# A nanobody against a bacterial helix-turn-helix protein

A lysine, long, flexible and positively charged, sits in a loop between two helices of the target, a bacterial HTH cro/C1-type domain-containing protein. The binder is a 116-residue nanobody.

Target: MATNKNINRIKVVLVEKKKTNKWLADQIGKDQATVSKWCTNTTQPTLETLVETARILEVDIRELLVPTDNQKIMMTIL

Starting design: QVQLQESGGGLVQAGGSLRLSCVASGRTFSLNRMVWFRQAPGKERKFVAAIGSDDISYAESVKGRFTISRDNAKNTVHLQMNSLKPEDTAVYYCHSFDVIRYQDYWGKGTQVTVSS

All structures and outcomes here are computed predictions, untested by experiment. Numbering is sequential along each chain, with no antibody scheme. Each trial makes swaps in the best design so far and is compared with it; swaps carry forward only where stated.

## The target's Arg55 and Lys30 loop

Problem 1. Is the p.Asp104Lys variant a poorer binder than the starting design?

Solution. Yes, far poorer by prediction. Asp104, in the binder's CDR3 loop, forms a salt bridge with target Arg55. Lysine reverses the charge, probably replacing attraction with repulsion, and the variant has no reliable placement on the target.

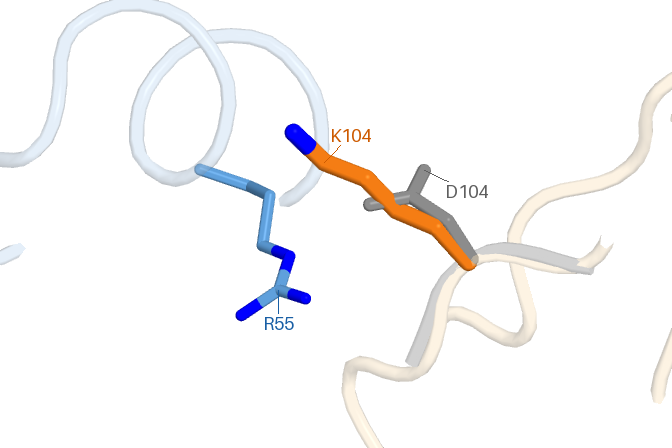
The p.Asp104Lys variant is overlaid on the earlier pose, with the old side chain gray, the new one orange and target Arg55 blue. Here and below, any dashes link polar atoms that lie close in one sampled model; the text goes by what most predictions agree on, which may be fewer bonds.

Problem 2. Hypothetically, would p.Arg33Phe with p.Tyr58Asn make binding worse or better?

Solution. Far worse, in the model. Arg33 in CDR1 hydrogen-bonds to the backbone of target Ile28 and Gly29, which a phenylalanine ring cannot do. Tyr58 in CDR2 only grazes target Asp31. No dependable complex emerges; the arginine's loss is the likelier cause, though the swaps come together.

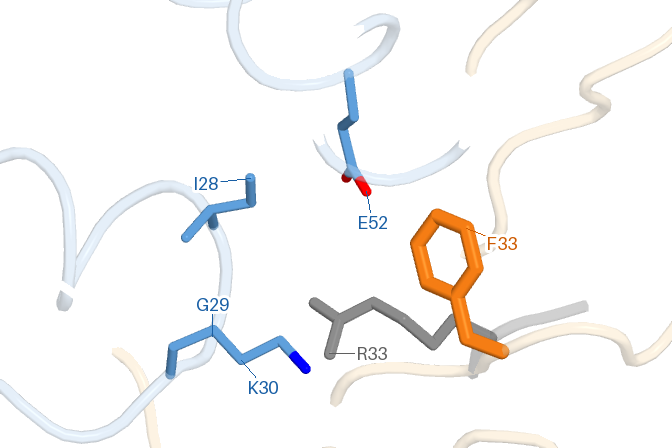
The p.Arg33Phe swap is overlaid on the earlier pose beside target Ile28, Gly29, Lys30 and Glu52.

Problem 3. In what direction, if any, would p.Ser57Pro move binding?

Solution. Upward, as predicted, and the swap is kept. Both serine and proline at this CDR2 position merely brush target Gly29, Lys30 and Asp31, so contacts do not explain the gain. Proline's ring restricts the backbone and may steady a useful shape.

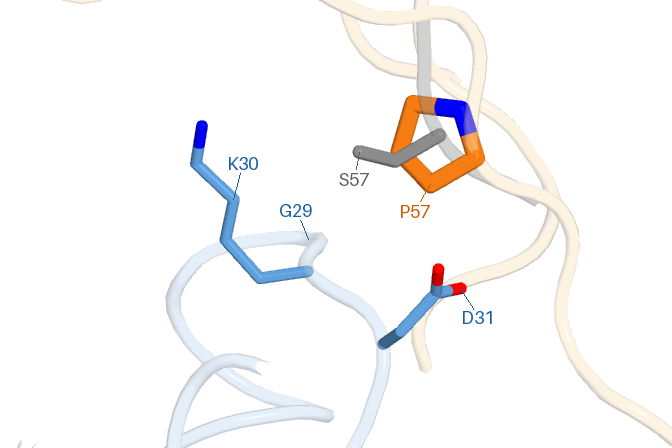
The p.Ser57Pro swap appears beside target Gly29, Lys30 and Asp31.

Problem 4. Would p.Asp54Tyr help or hurt the interaction?

Solution. It is predicted to hurt greatly. Asp54 in CDR2 has only glancing contact with target Thr46, too little to explain why the pose becomes uncertain. The ring may be too bulky, or the negative charge may matter near target Lys30.

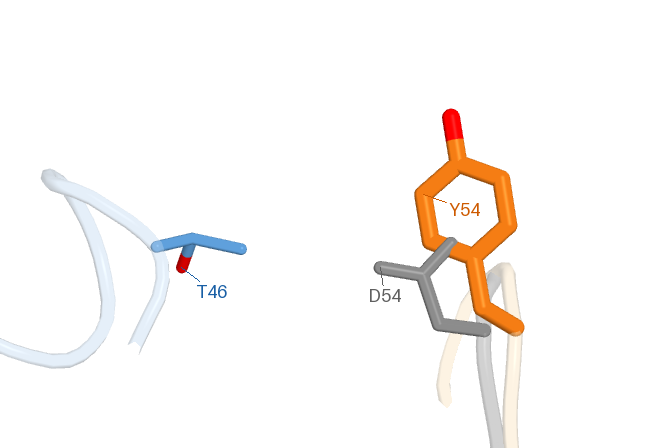
The p.Asp54Tyr swap is overlaid on the earlier pose beside target Thr46.

Problem 5. Suppose p.Asp55Glu and p.Pro57Tyr were introduced. What would happen to binding?

Solution. It is expected to weaken sharply. The binder's Asp55 forms a salt bridge with target Lys30, and Pro57 skims the same loop. Glutamate keeps the charge but reaches farther, while tyrosine trades rigidity for bulk. Either could account for the unsettled pose.

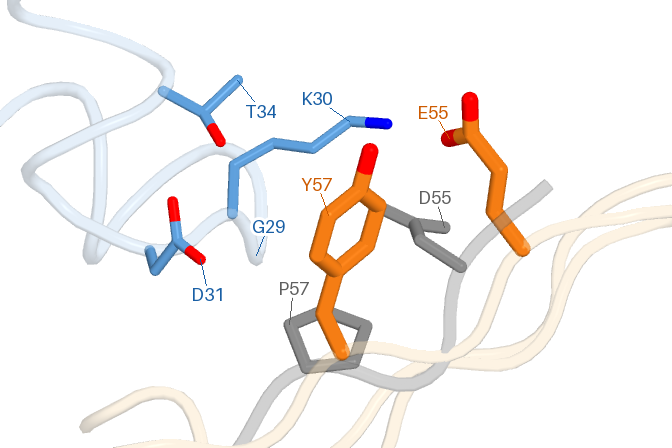
The p.Asp55Glu and p.Pro57Tyr swaps appear with target Gly29, Lys30, Asp31 and Thr34.

## The target's Val51 helix and loop backbone

Problem 6. Is the variant with p.Phe97His and p.Tyr102Trp a poorer binder than the best design so far?

Solution. Yes, the prediction is much poorer. In CDR3, Phe97 lies against target Val51, Glu52 and Arg55, and Tyr102 against Val51 and Arg55. Histidine is smaller and more polar, and tryptophan is larger. With no trustworthy pose, their effects cannot be separated.

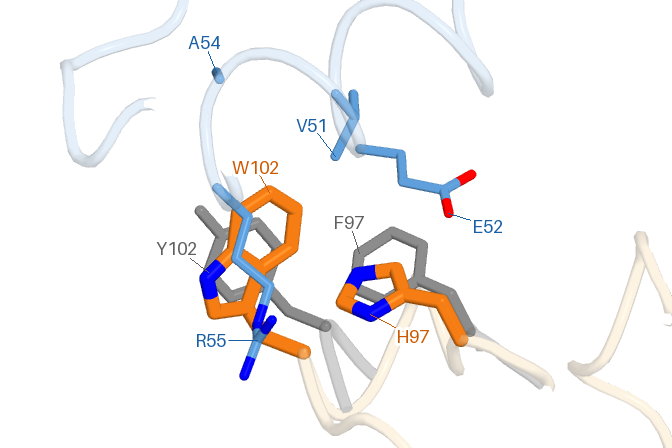
The p.Phe97His and p.Tyr102Trp swaps appear with target Val51, Glu52, Ala54 and Arg55.

Problem 7. Would p.Arg33Ile make binding worse or better?

Solution. Much worse, by computation, with no clear docking position. Isoleucine's side chain cannot donate hydrogen bonds to target Ile28 and Gly29. Those backbone bonds appear to outweigh the cost of holding arginine near the similarly charged target Lys30.

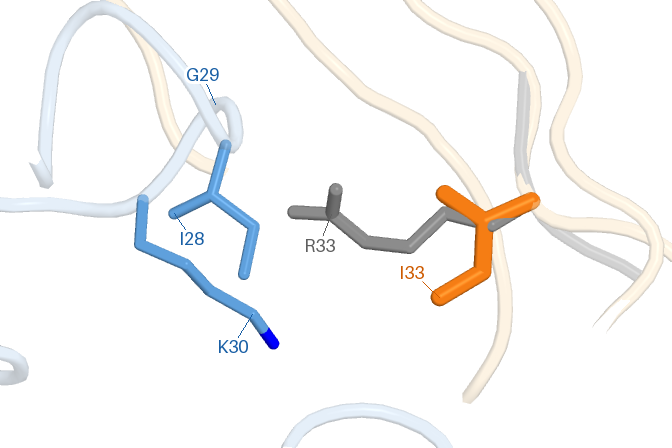
The p.Arg33Ile swap is overlaid on the earlier pose beside target Ile28, Gly29 and Lys30.

Problem 8. Which way, if any, would p.Phe97Tyr with p.Asp104Ser move binding?

Solution. Steeply downward, in the model, leaving the placement in doubt. Tyrosine adds a hydroxyl to the ring resting on the target helix. Serine gives up the salt bridge to target Arg55, though it also removes a like charge near target Glu52. Either swap may be responsible.

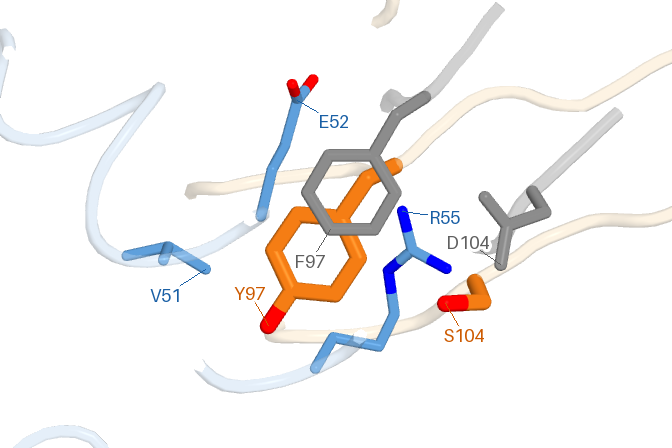
The p.Phe97Tyr and p.Asp104Ser swaps appear with target Val51, Glu52 and Arg55.

Problem 9. Would p.Arg33Thr help or hurt?

Solution. It is expected to hurt badly, and no convincing pose results. Threonine can donate a hydrogen bond, but is probably too short to reach the backbone of target Ile28 and Gly29 as arginine does.

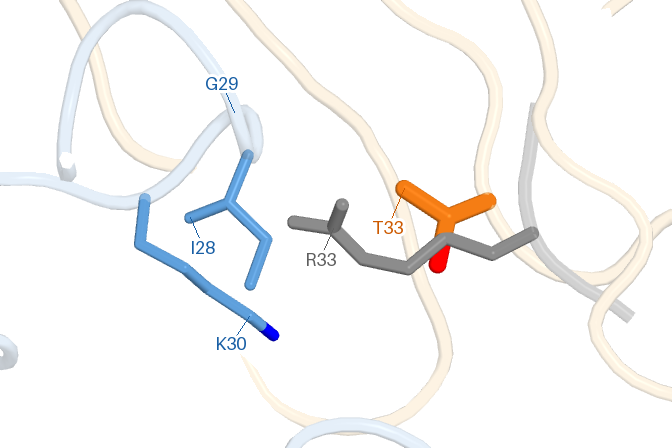
The p.Arg33Thr swap appears beside target Ile28, Gly29 and Lys30.

Problem 10. Suppose p.Phe97Leu were introduced. What would happen to binding?

Solution. Predicted binding weakens greatly, and the pose becomes unreliable. Leucine is still hydrophobic, but lacks the broad, flat face that covers target Val51, Glu52 and Arg55. This lone swap suggests that shape matters as well as greasiness.

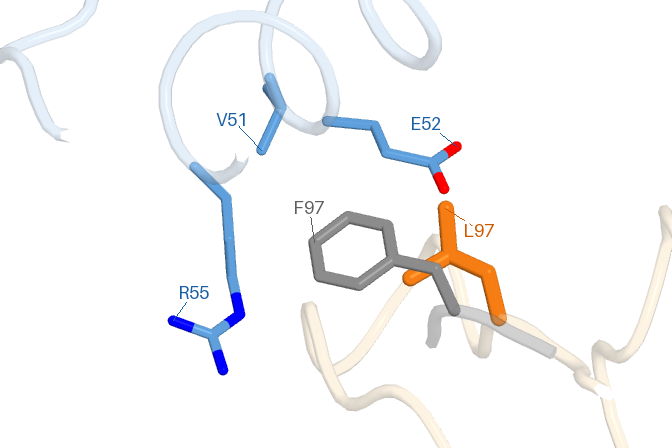
The p.Phe97Leu swap is overlaid on the earlier pose beside target Val51, Glu52 and Arg55.

## Between the target's Lys30 and Thr49

Problem 11. Is the variant with p.Asn32Tyr and p.Ser53Asp a poorer binder?

Solution. No, it is a better predicted binder, and both swaps are kept. Neither old side chain holds a steady contact. Tyr32 in CDR1 now rests on target Glu48 and Thr49 and hydrogen-bonds to Glu52. Asp53 in CDR2 forms a salt bridge with target Lys30 and hydrogen-bonds to Thr46 and Thr49, linking two parts of the site.

Elsewhere, the binder's Asp54 gains a salt bridge to target Lys30, framework Lys63 gains one to target Asp31, and Tyr102 hydrogen-bonds to the backbone of target Arg55. Arg33 stops leaning on Lys30. The credit belongs to the pair.

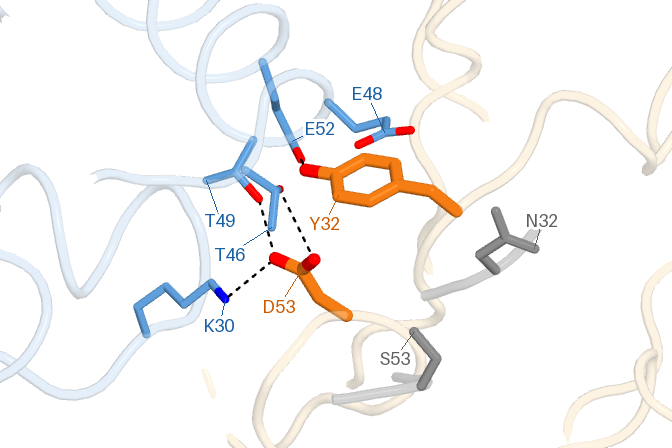
The p.Asn32Tyr and p.Ser53Asp swaps appear with target Lys30, Thr46, Glu48, Thr49 and Glu52.

Problem 12. Would p.Arg33Lys with p.Asp53Ser make binding worse or better?

Solution. Far worse, by prediction. Lys33 keeps the backbone bond to target Ile28 and gains a salt bridge to target Glu52, but loses the bond to Gly29. Ser53 keeps no steady hold on target Lys30, Thr46 or Thr49, and the binder's Lys63 parts from target Asp31. One new salt bridge apparently cannot repay these losses.

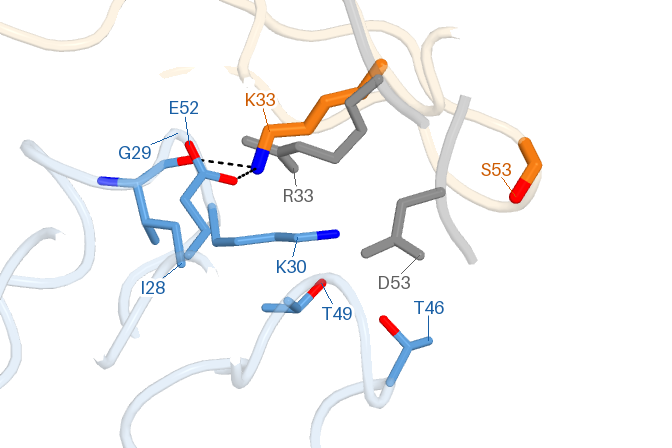
The p.Arg33Lys and p.Asp53Ser swaps appear with target Ile28, Gly29, Lys30, Thr46, Thr49 and Glu52.

Problem 13. In what direction, if any, would p.Tyr32His with p.Val99Arg move binding?

Solution. Far downward, as computed, with no settled pose. Histidine may fall short of the hydrogen bond from Tyr32 to target Glu52. Val99 in CDR3 sits against target Glu48, where arginine offers an opposite charge but may not fit. Neither swap is isolated.

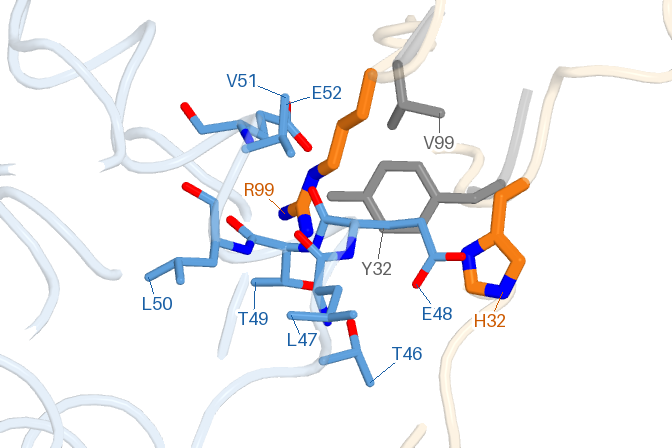
The p.Tyr32His and p.Val99Arg swaps are overlaid on the earlier pose beside target Thr46 through Glu52.

Problem 14. Would p.Pro57Ser help or hurt?

Solution. It hurts, in the prediction. Pro57 by now presses against target Lys30, whereas serine only skims that loop. The binder's Asp55 and framework Phe47 also stop packing against Lys30, and Lys63 loses its salt bridge to target Asp31. Proline thus seems to organize its neighbours.

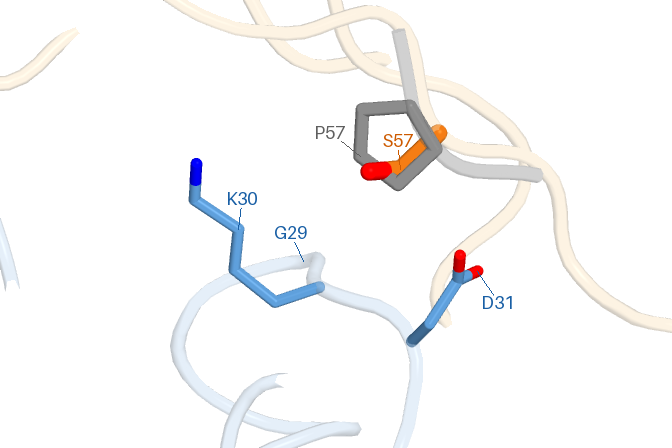
The p.Pro57Ser swap appears beside target Gly29, Lys30 and Asp31.

## The binder's loops across the site

Problem 15. Suppose p.Asp53Gln and p.Phe97Asn were introduced. What would happen to binding?

Solution. It is expected to fall sharply. Glutamine is longer than aspartate and has no charge to offer target Lys30. Asparagine puts a small polar group where a ring covers target Val51. Both may contribute to the ill-defined complex.

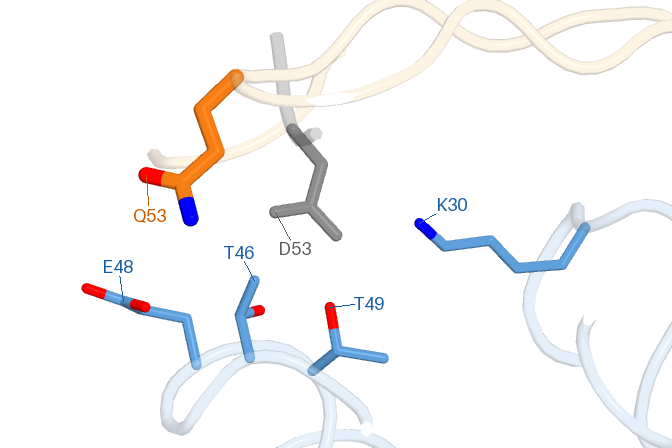
The p.Asp53Gln swap is overlaid on the earlier pose beside target Lys30, Thr46, Glu48 and Thr49.

Problem 16. Is the variant with p.Tyr32His and p.Phe97Gln a poorer binder?

Solution. Yes, far poorer in the model, with no credible pose. One ring shrinks beside target Glu48 and Thr49, and the other gives way to a flexible amide beside target Val51. Both swaps plausibly reduce packing along this helix.

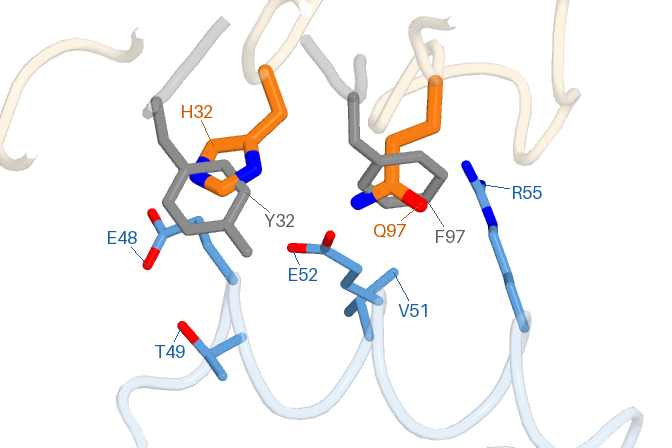
The p.Tyr32His and p.Phe97Gln swaps appear with target Glu48, Thr49, Val51, Glu52 and Arg55.

Problem 17. Would p.Asp54Phe with p.Phe97Ile make binding worse or better?

Solution. Much worse, by prediction, and the placement is uncertain. The binder's Asp54 pairs with target Lys30 and rests on Thr46; phenylalanine removes its charge. Isoleucine, like leucine, lacks the flat ring at position 97. Comparable swaps at each position are costly alone, so both are suspect.

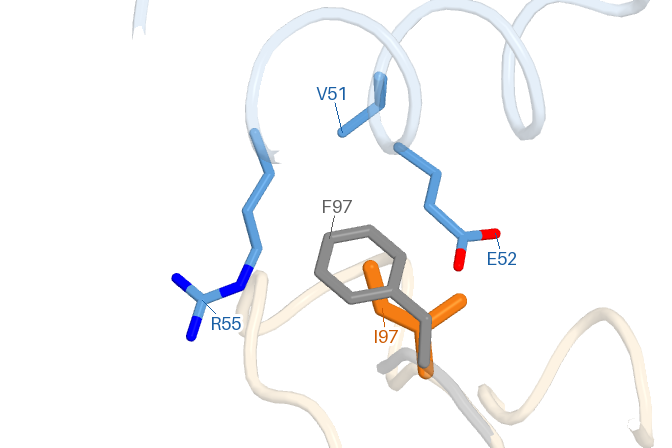
The p.Phe97Ile swap is overlaid on the earlier pose beside target Val51, Glu52 and Arg55.

Problem 18. Which way, if any, would p.Asp53Tyr move binding?

Solution. Downward, as modelled. Tyrosine makes no lasting contact where aspartate engages target Lys30, Thr46 and Thr49, and the binder's Tyr32 no longer rests on Thr49. This single swap supports a role for the compact acid itself.

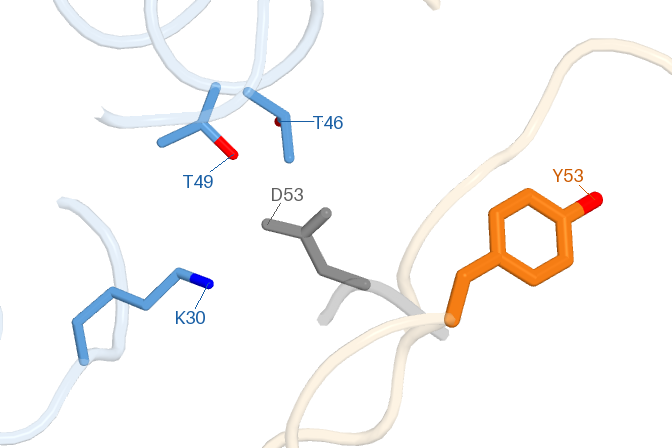
The p.Asp53Tyr swap appears beside target Lys30, Thr46 and Thr49.

Problem 19. Would p.Tyr102Leu with p.Asp104Glu help or hurt?

Solution. Neither, really: predicted binding is about the same, and the swaps are not kept. Leu102 retains its backbone hydrogen bond to target Arg55, but loses tyrosine's bond to that residue's backbone and its packing on Val51 and Arg55. Glu104 makes no steady contact, shedding both the Arg55 salt bridge and the like charge near target Glu52. That relief, with new packing of the binder's Tyr32 on Glu52, may offset the losses.

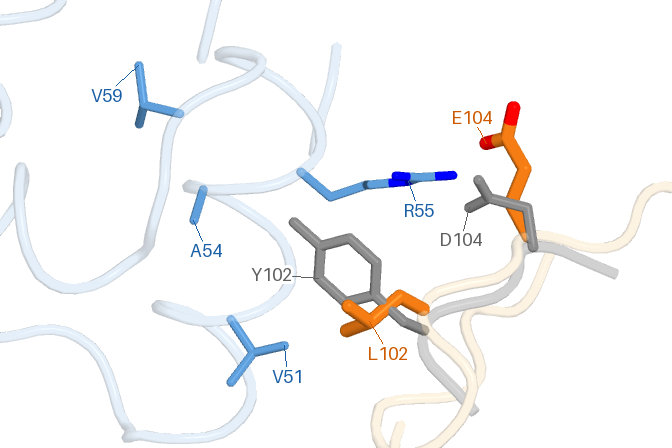
The p.Tyr102Leu and p.Asp104Glu swaps appear with target Val51, Ala54, Arg55 and Val59.

## What this target wants

The best design overall comes from trial 11 and carries p.Asn32Tyr, p.Ser53Asp and p.Ser57Pro. Its predicted binding is far better than the starting design's, and its interface is modelled with confidence.

Final design: QVQLQESGGGLVQAGGSLRLSCVASGRTFSLYRMVWFRQAPGKERKFVAAIGDDDIPYAESVKGRFTISRDNAKNTVHLQMNSLKPEDTAVYYCHSFDVIRYQDYWGKGTQVTVSS

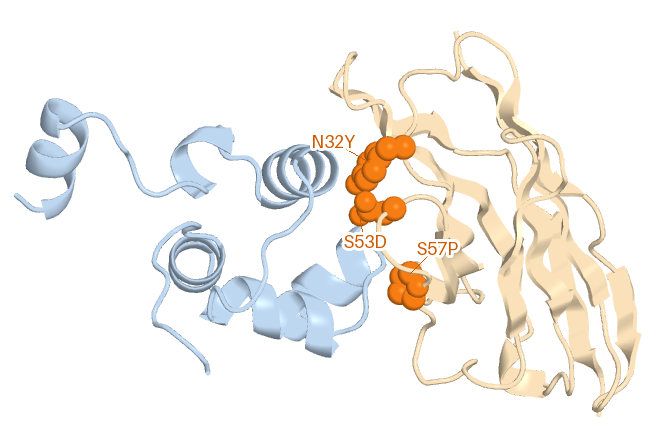
The final complex shows the target in pale blue, the binder in pale orange and the side chains changed from the start as orange spheres.

Around target Lys30, the predictions favor short acids at binder positions 53, 54 and 55, with proline at 57. They favor arginine at 33, which reaches the backbone of target Ile28 and Gly29. Framework Phe47 and Lys63 complete this side of the interface, though neither is varied.

Along the target helix, they favor phenylalanine at 97 and tyrosine at 32, with valine at 99 in support; the evidence for the latter two comes only from paired swaps. Positions 102 and 104 tolerate leucine and glutamate together, so the salt bridge to target Arg55 appears dispensable.

The predictions argue against a positive charge at 104, aromatic rings at 53 or 54, shorter side chains at 33, and giving up the phenyl ring at 97.